# Antibody mutations at a helix-and-loop surface of Rmi1

The target was RecQ-mediated genome instability protein 1 (Rmi1) from Schizosaccharomyces pombe. Its binding site spanned helices and adjoining loops, with aromatic, basic and acidic side chains.

Target sequence: MNQTTTLSTELTELGVRVQNRWLQSLLDYLAKKHSTGANTTPQLVMQYLVASDIRESTTSEGAAPYIVSEQHNVRIENTMLLQIVRVREIGISIVNQLEYLNDLEELKKLKGQKVIRLVHDESGDEEQNDDDGLTEAQDAVQKGSELKKMCRLILEDSNGQRFWGLERKPIKGIQLSTKLGTKLLVKNVLVRRGVLMLDPNNTTILGGSIEEWDKDYFPKRLIEELKGELSKTKA

Starting antibody Fv: VH: QITLKESGPTLVKPTQTLTLTCTFSGFSLSTMGVGVSWIRQPPGKALEWLASIYYFDDTTNNPSLKSRLTVTKDTSKNQVVLTMTNMDPVDTATYYCAHEYYGSGGWYAFDIWGQGTLVTVSS VL: DIQMTQSPSSLSTSVGDRVTITCRASQDIRNYLAWYQQKPGKAPKLLIYAASRLQSGVASRFSGSGSGTDFTFTISSLQPEDVATYFCQQYRSWPYTFGQGTKLEIK

The two are predicted to dock like this:
């Protein structure tokens, strides 16, 4: 009985083509559980796969090829497995984004220090009151989580090829706080000027991350990256 | 960021039971793919793997020492405890705990080790 | 148990030289082999996993190759700070086992 072939077939039906050596390595590792590889399901494999770098865990072998560069008004019917390299909000000024992210960072410090002052933008109308201080901080965080208009993504496939993705309509789960390395399945996507036109109907979020990319990224390293981008724009 | 530290007695008499605690930070033993192992090194000799415990609670002991070893974990305290019965002078060694995991780069070996603690067994 | 045989047991060479250490497993371990560096009084440090994958933060002069039963560890240009004992370890099968080590010195 060839467990690797069975699992690989089942995963391919879900739109994910795994590398045989990666799947075998995972099964060898999982055999250390008392539950043998006979109990390994495609769902369990997917849990490990979404935490992986798809350049190492997946392959384009046996899939229909796709071409994105230089294409215009072409629809890619294939399912593309992609991982998020970067997320950028392009419908809101970098200055406003930095204010929002800095407010989130200050709220995190306030929760850790149990300080009562609500630190929200420079409006100057905050009230320092202890009976609900963390609730006001939580409200500011909720207001901040709504700071979204239109995201542009850098996406990467199993071959390491990178693509621009534009969020044509809001996709729930795509925002500045989305973890780097989050896996997407993109199907029937329209390409315009070499850009993938993403929307909720053609994009499924599988989740996950790549730990080396995402470690300490949101919001600290994102703030630093946005400051650098703002600097170049003004120069 | 990941750290491990061994603690326990440094001197044990023959036939006594050794209890060592590995206290760690920067990861959780409830996280999928994570394990902690005990490895020892007698002075001037090769490393010897003793036991492993994983997020799924199963433990595996070195067969040569199986009846003498018990490994338990307390995930809420970020601790793993090794108990080794019937100590003998040949068990004198530096005892390490180490992190192992299956992550984005696949199956890592022992990627982060504690500093080790020397346990001397003598009367 | 899978026995790991490491060669040579010690090696003395000059800064800038290429260093090669071999490790042989008594059974097929695929690529589940790691290389560690251990300096006196310190814990081992992982350099190479999966026979050939460089651990994050490890200098690129270190490399590994091989699969099955025969494995090679290489330092392309020896540096003074590379003085240490080097161990291979298989993690294919229980019990995990280590080579006896290769002590590397500068002459």
């Amino acid at each position: 009985m060839n467990q690797t072939t069975t699992l690989s077939t089942e995963l391919t039906e879900l739109g994910v083509r795994v590398q045989n050596r990666w799947l075998q390595s995972l099964l060898d590792y999982l055999a250390k559980k008392h539950s043998t590889g006979a109990n390994t399901t495609p769902q369990l494999v997917m849990q490990y796969l979404v935490a992986s770098d798809i350049r190492e865990s997946t392959t384009s072998e046996g899939a229909a090829p796709y071409i994105v560069s230089e294409q215009h008004n072409v629809r890619i019917e294939n399912t593309m497995l992609l991982q998020i390299v970067r997320v950028r909000e392009i419908g809101i000024s970098i200055v406003n984004q930095l204010e929002y992210l800095n407010d989130l960072e200050e709220l995190k410090k306030l929760k850790g220090q149990k300080v009562i002052r609500l630190v929200h933008d420079e409006s100057g109308d905050e009230e320092q009151n202890d009976d609900d201080g963390l609730t006001e901080a939580q409200d500011a965080v909720q207001k901040g989580s709504e700071l979204k208009k239109m995201c542009r993504l850098i996406l990467e496939d199993s071959n390491g090829q990178r693509f621009w993705g534009l969020e044509r309509k809001p996709i729930k789960g795509i925002q500045l706080s989305t973890k780097l390395g989050t896996k997407l399945l993109v199907k029937n996507v329209l390409v315009r000027r070499g850009v993938l036109m993403l929307d909720p109907n053609n994009t499924t979020i599988l989740g996950g991350s790549i730990e080396e990319w995402d470690k300490d990224y949101f919001p600290k390293r994102l703030i630093e990256e946005l400051k650098g981008e703002l600097s170049k724009t003004k120069a | 960021q990941i750290t491990l530290k061994e603690s326990g007695p440094t001197l044990v008499k023959p036939t006594q039971t050794l209890t060592l605690t590995c206290t760690f930070s920067g990861f959780s033993l409830s996280t999928m793919g994570v394990g902690v192992s005990w490895i020892r090194q007698p002075p001037g000799k090769a490393l010897e793997w003793l036991a492993s415990i994983y997020y799924f609670d199963d433990t595996t002991n070195n067969p040569s020492l199986k009846s003498r070893l018990t490994v338990t974990k307390d995930t809420s305290k970020n601790q793993v405890v090794l108990t080794m019965t019937n100590m003998d002078p040949v068990d004198t060694a530096t005892y390490y705990c180490a992190h192992e995991y299956y992550g984005s780069g696949g199956w890592y070996a022992f990627d982060i080790w504690g500093q080790g603690t020397l346990v001397t067994v003598s009367s | 148990d899978i026995q790991m045989t490491q060669s040579p047991s010690s090696l003395s060479t000059s800064v800038g030289d290429r260093v090669t250490i071999t490790c042989r497993a008594s059974q097929d371990i695929r690529n589940y082999l790691a290389w560690y560096q251990q300096k006196p009084g310190k814990a081992p440090k992982l350099l190479i996993y999966a026979a050939s994958r460089l651990q994050s933060g490890v200098a690129s002069r270190f490399s590994g190759s091989g699969s099955g039963t025969d494995f090679t560890f290489t330092i392309s240009s020896l540096q003074p700070e590379d003085v240490a004992t080097y161990f291979c370890q298989q993690y294919r099968s229980w019990p995990y086992t280590f080579g006896q080590g290769t002590k590397l010195e500068i002459k």

All structures, and all judgments of whether a mutation strengthened, weakened or preserved binding, were computed rather than measured. Antibody residues are labelled heavy or light and numbered sequentially along each chain. Each mutant was made from, and compared with, the best design so far, called the working design.

## Heavy CDR-H1 and the base of CDR-H3

Heavy G33S added a small polar side chain to CDR-H1, where the glycine backbone had hydrogen-bonded to target Tyr29. With G33S, predicted affinity stayed about where it was, and the mutation was not kept. The pose shifted: the serine hydrogen-bonded to target Ser25, and heavy Tyr55 met target Trp22. One set of contacts seemed to have replaced another of similar value.

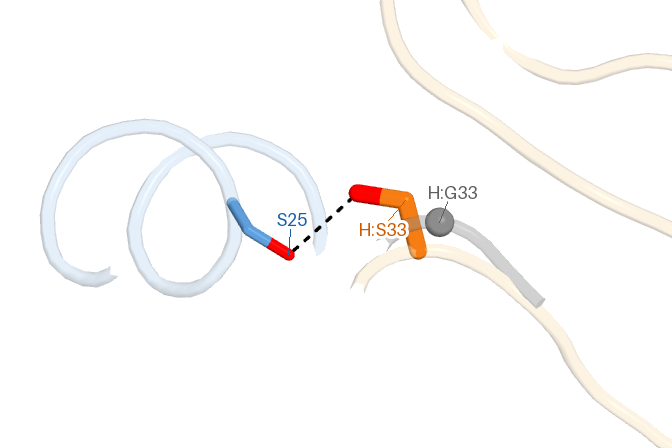
Heavy G33S near target Ser25, with the old binder laid onto the new pose, the old side chain gray, the new one orange and target residues blue. These views use one predicted model apiece and draw its polar contacts as dashes; the text follows the consensus of the predictions, so the two can differ.

Heavy H99K replaced a CDR-H3 histidine that had no lasting contact with the target. In this mutant, the modelled interaction was roughly preserved, and the working design stood. The lysine only grazed target Glu211, probably too loosely to profit from the opposite charge.

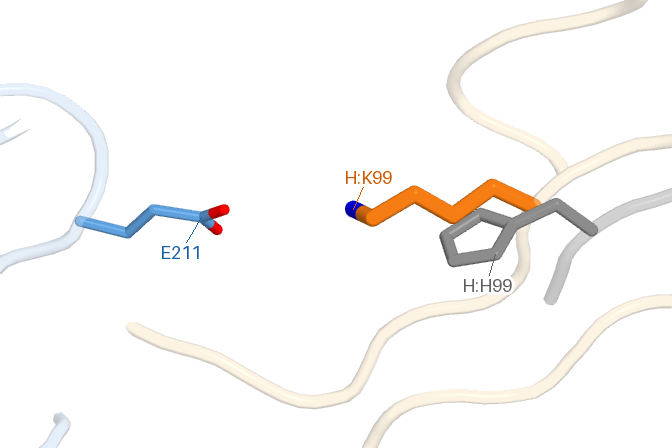
Heavy H99K beside target Glu211.

Heavy H99R put arginine in place of the same unengaged histidine. Per the model, binding moved sharply upward, and this mutant became the working design. The arginine formed a salt bridge with target Glu211, while heavy Ser104 and Gln1 gained backbone hydrogen bonds to target Asp53 and Asp216, respectively. Arginine's longer reach and broad charged tip probably allowed a pairing that lysine had missed. It may also have offset repulsion from heavy Asp111, now close to the same glutamate.

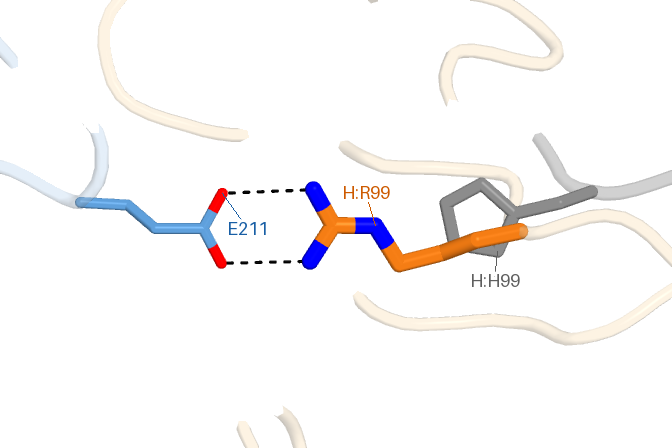
Heavy H99R beside target Glu211.

## Light CDR-L3 and heavy CDR-H1

Light Y91H put a smaller ring in CDR-L3, where tyrosine had only brushed target Lys32. The model suggested that Y91H left affinity lower than before, so tyrosine stayed. The histidine's backbone hydrogen-bonded to target Lys32, but the antibody adopted a different pose. The tyrosine may have mattered more for supporting the binding loops than for direct contact.

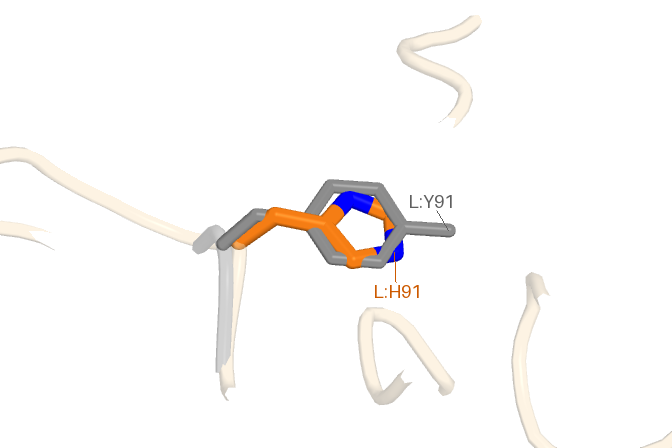
Light Y91H, with the old binder laid onto the new pose and no target residue near enough to draw.

Light Y91W exchanged that lightly touching tyrosine for a larger ring. Its predicted effect on binding was strongly unfavorable, and it was dropped. No reliable pose emerged, so contacts could not explain the result. Together, the two substitutions suggested a space fitted to tyrosine's size and shape.

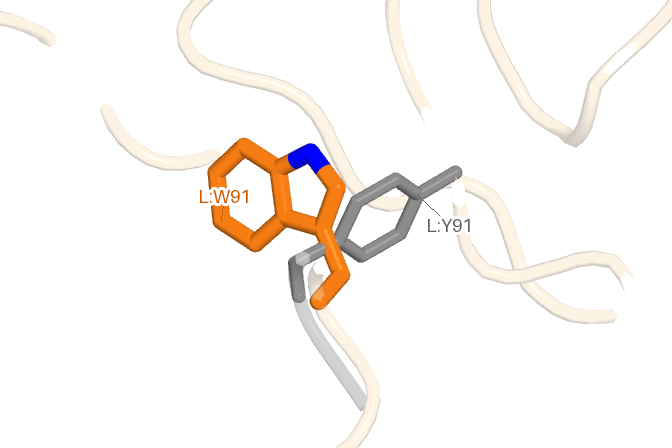
Light Y91W, with the old binder laid onto the new pose and no target residue within drawing range.

Heavy G33F + light R92F introduced two phenylalanines. In the working design, the CDR-H1 glycine lay at the edge of target Tyr29 and Tyr48, and the CDR-L3 arginine skimmed target Lys32. The computed outcome for binding was a steep decline, and neither mutation was kept. The antibody could not be placed with confidence. Crowding by a rigid ring at the glycine position was plausible, but either mutation could have been responsible.

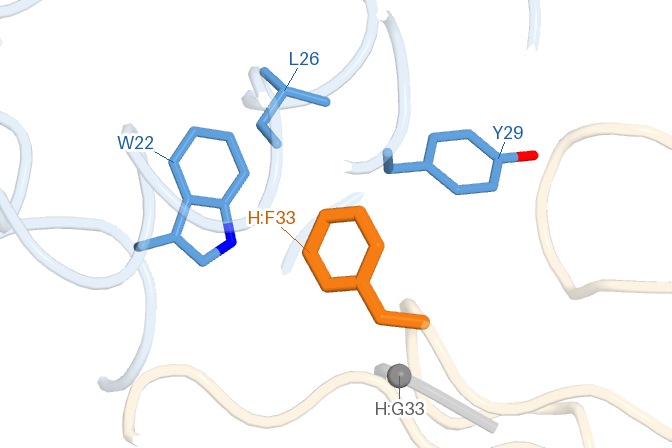
Heavy G33F with target Trp22, Leu26 and Tyr29, the old binder laid onto the new pose.

Heavy M32Y + light Y91D changed a CDR-H1 methionine that rested on target Gln47 and Tyr48, along with the tyrosine near target Lys32. With this pair, predicted affinity fell steeply, and the working design was retained. Heavy Tyr32 kept the methionine's partners and added target Leu44, while the light Asp91 backbone hydrogen-bonded to target Lys32. Elsewhere, heavy Glu100 lost its salt bridge to target Lys33, and heavy Phe56 left target His34. Removing light Tyr91 was a likely contributor, given the single mutants, but M32Y was not assessed alone.

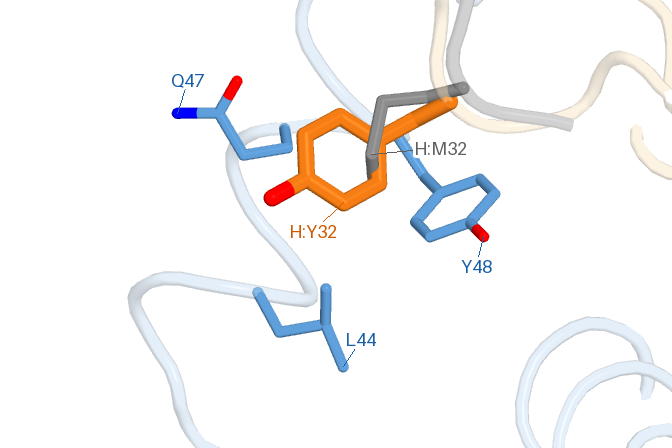
Heavy M32Y with target Leu44, Gln47 and Tyr48.

## Heavy CDR-H2 and the target's lysines

Heavy Y54S + light R92E shortened a CDR-H2 residue that lay against target Lys33 and reversed a charge in glancing contact with target Lys32. In this mutant, the predicted interaction was slightly strengthened, and both mutations were carried forward. Heavy Ser54 still touched target Lys33 and now hydrogen-bonded to its backbone, while light Glu92 used its own backbone to bond with target Lys32. Heavy Gly33 also regained its bond to target Tyr29. Less positive charge near the lysines may have helped, as may the serine's fit, but their shares could not be separated.

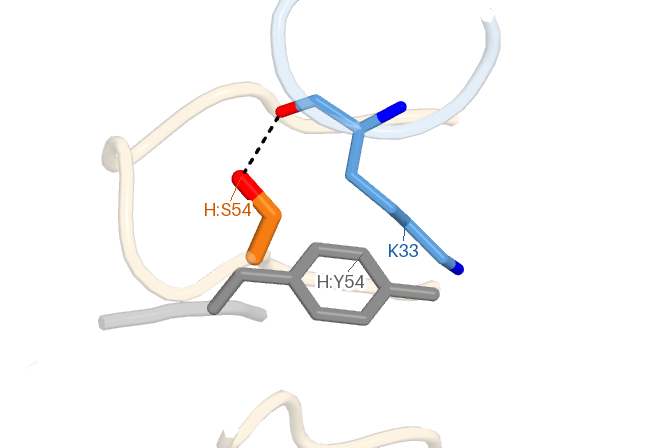
Heavy Y54S beside target Lys33.

Heavy S54E+G105N replaced that serine at target Lys33 and a CDR-H3 glycine with no steady partner. Modelled binding moved neither clearly up nor down, and the pair was set aside. Heavy Glu54 made a salt bridge with target Lys33 but gave up the backbone hydrogen bond, possibly an even trade. Heavy Asn105 made only faint contact with target Asp53, Glu56 and Glu212.

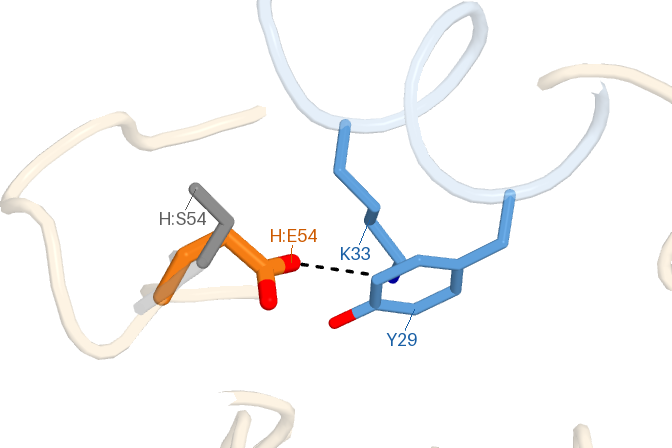
Heavy S54E with target Tyr29 and Lys33.

Heavy F56Q put a polar amide in CDR-H2, where phenylalanine had leaned on target Leu30 and His34. The model left affinity about where it was, and phenylalanine was retained. The glutamine scarcely reached target Lys33 and His34, and heavy Ser54 lost its hold on that lysine. New hydrogen bonds elsewhere, including one from heavy Tyr55 to target Tyr48, may have compensated.

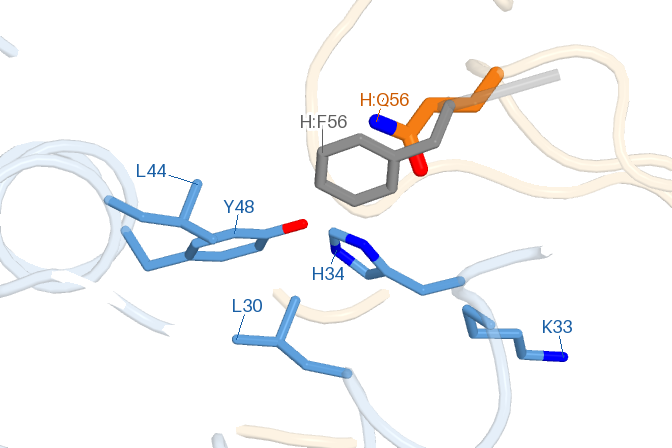
Heavy F56Q with target Leu30, Lys33, His34, Leu44 and Tyr48.

## The CDR3 loops and neighboring CDR-H1

Heavy G105Y + light Y96E changed the unengaged CDR-H3 glycine and a CDR-L3 tyrosine that touched target Lys32 and hydrogen-bonded to target Lys33. The predicted effect on binding was favorable, and both mutations entered the working design. Heavy Tyr105 lay against target Asp53, Glu56 and Glu212, hydrogen-bonding to the aspartate. Light Glu96 formed salt bridges with both lysines, and heavy Ser104 gained hydrogen bonds to the target backbone at Ala51 and Glu211. The ring appeared to fill unused space while the carboxylate matched a basic patch, although neither mutation was tested alone.

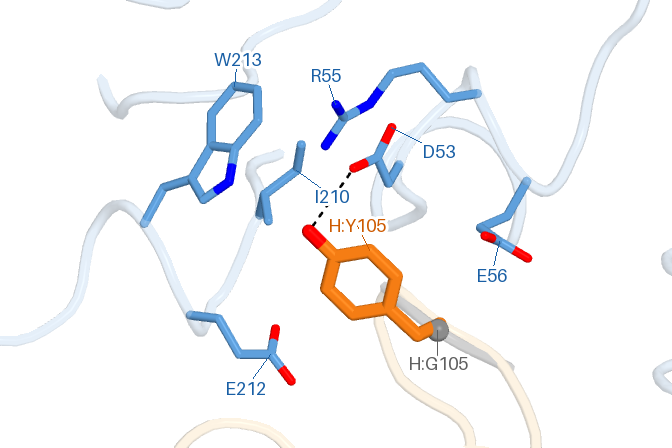
Heavy G105Y with target Asp53, Arg55, Glu56, Ile210, Glu212 and Trp213.

Heavy Y102M replaced a CDR-H3 tyrosine nestled among target Trp22, Ser25, Leu26, Tyr29 and Tyr48, where it also made hydrogen bonds. The computed outcome for binding was essentially no change, and tyrosine stayed. Methionine lacked those bonds but still sat against target Leu26, Tyr29 and Tyr48, suggesting that hydrophobic filling was this position's main contribution.

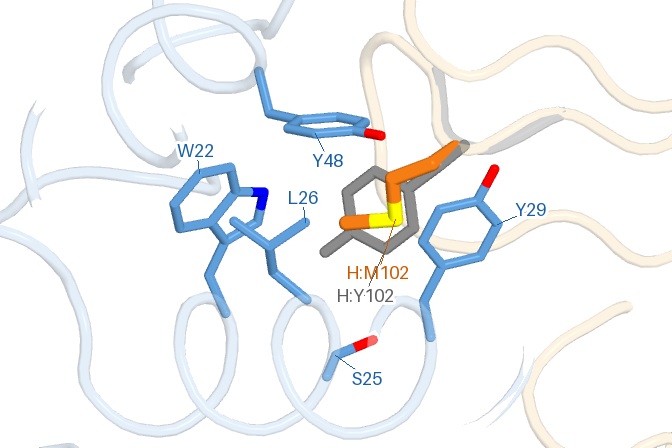
Heavy Y102M with target Trp22, Ser25, Leu26, Tyr29 and Tyr48.

Heavy R99I+S104E altered the CDR-H3 arginine paired with target Glu211 and the serine bonded to the target backbone at Ala51, Asp53 and Glu211. With these mutations, predicted affinity fell far, and both were discarded. Heavy Ile99 had no stable target contact. Heavy Glu104 kept the backbone bond to target Asp53 but brought negative charge close to target Glu211 and Glu212. Lost attraction and added repulsion probably both contributed.

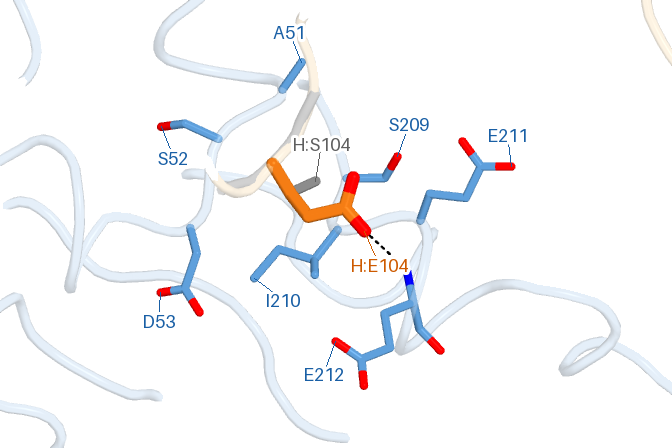
Heavy S104E with target Ala51 to Asp53 and Ser209 to Glu212.

Heavy G33M + light S93V replaced the CDR-H1 glycine bonded to target Tyr29 and a CDR-L3 serine that grazed target Lys32. In this mutant, the modelled interaction was approximately preserved, and the pair was not adopted. Heavy Met33 settled against target Gln47 and Tyr48 as heavy Met32 lost those same contacts, while light Val93 remained peripheral. One methionine had apparently taken over from its neighbor.

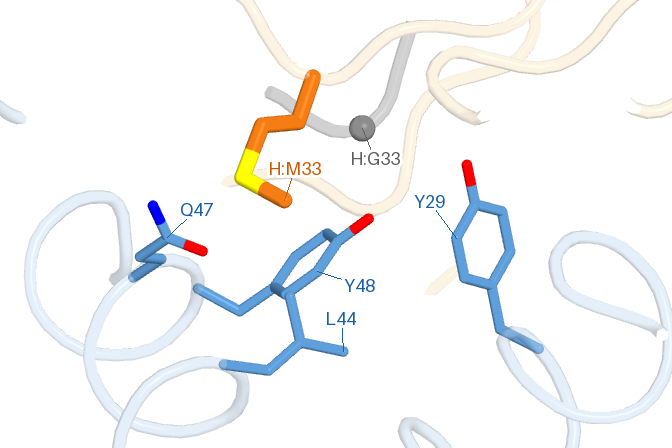
Heavy G33M with target Tyr29, Leu44, Gln47 and Tyr48.

## The whole interface

The best design carried heavy Y54S+H99R+G105Y and light R92E+Y96E. It was predicted to bind far better than the start, with a confidently modelled interface.

Final antibody Fv: VH: QITLKESGPTLVKPTQTLTLTCTFSGFSLSTMGVGVSWIRQPPGKALEWLASISYFDDTTNNPSLKSRLTVTKDTSKNQVVLTMTNMDPVDTATYYCAREYYGSYGWYAFDIWGQGTLVTVSS VL: DIQMTQSPSSLSTSVGDRVTITCRASQDIRNYLAWYQQKPGKAPKLLIYAASRLQSGVASRFSGSGSGTDFTFTISSLQPEDVATYFCQQYESWPETFGQGTKLEIK

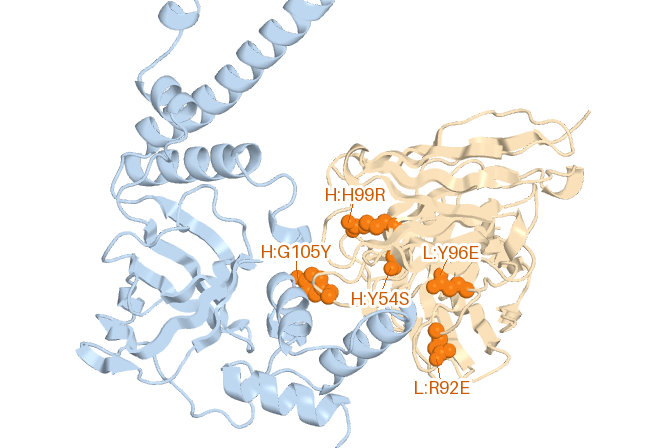
The final complex, with the target pale blue, the binder pale orange and side chains that differ from the start shown as orange spheres.

The predictions favored matching charge patch by patch. The clearest case was arginine at heavy 99, facing target Glu211, where lysine was no substitute. Near target Lys32 and Lys33, they favored glutamates at light 96 and, more tentatively, light 92. These came paired, respectively, with tyrosine at heavy 105 against the acidic patch and serine at heavy 54.

The favored design also kept a small neutral side chain at heavy 104 and a hydrophobic one at heavy 102, where tyrosine or methionine served against target Leu26, Tyr29 and Tyr48. Heavy 56 tolerated glutamine, and heavy 33 accepted serine or, in a paired mutant, methionine. The predictions argued against replacing light Tyr91, placing phenylalanines at heavy 33 and light 92 together, or removing heavy Arg99 while adding negative charge beside target Glu211 and Glu212.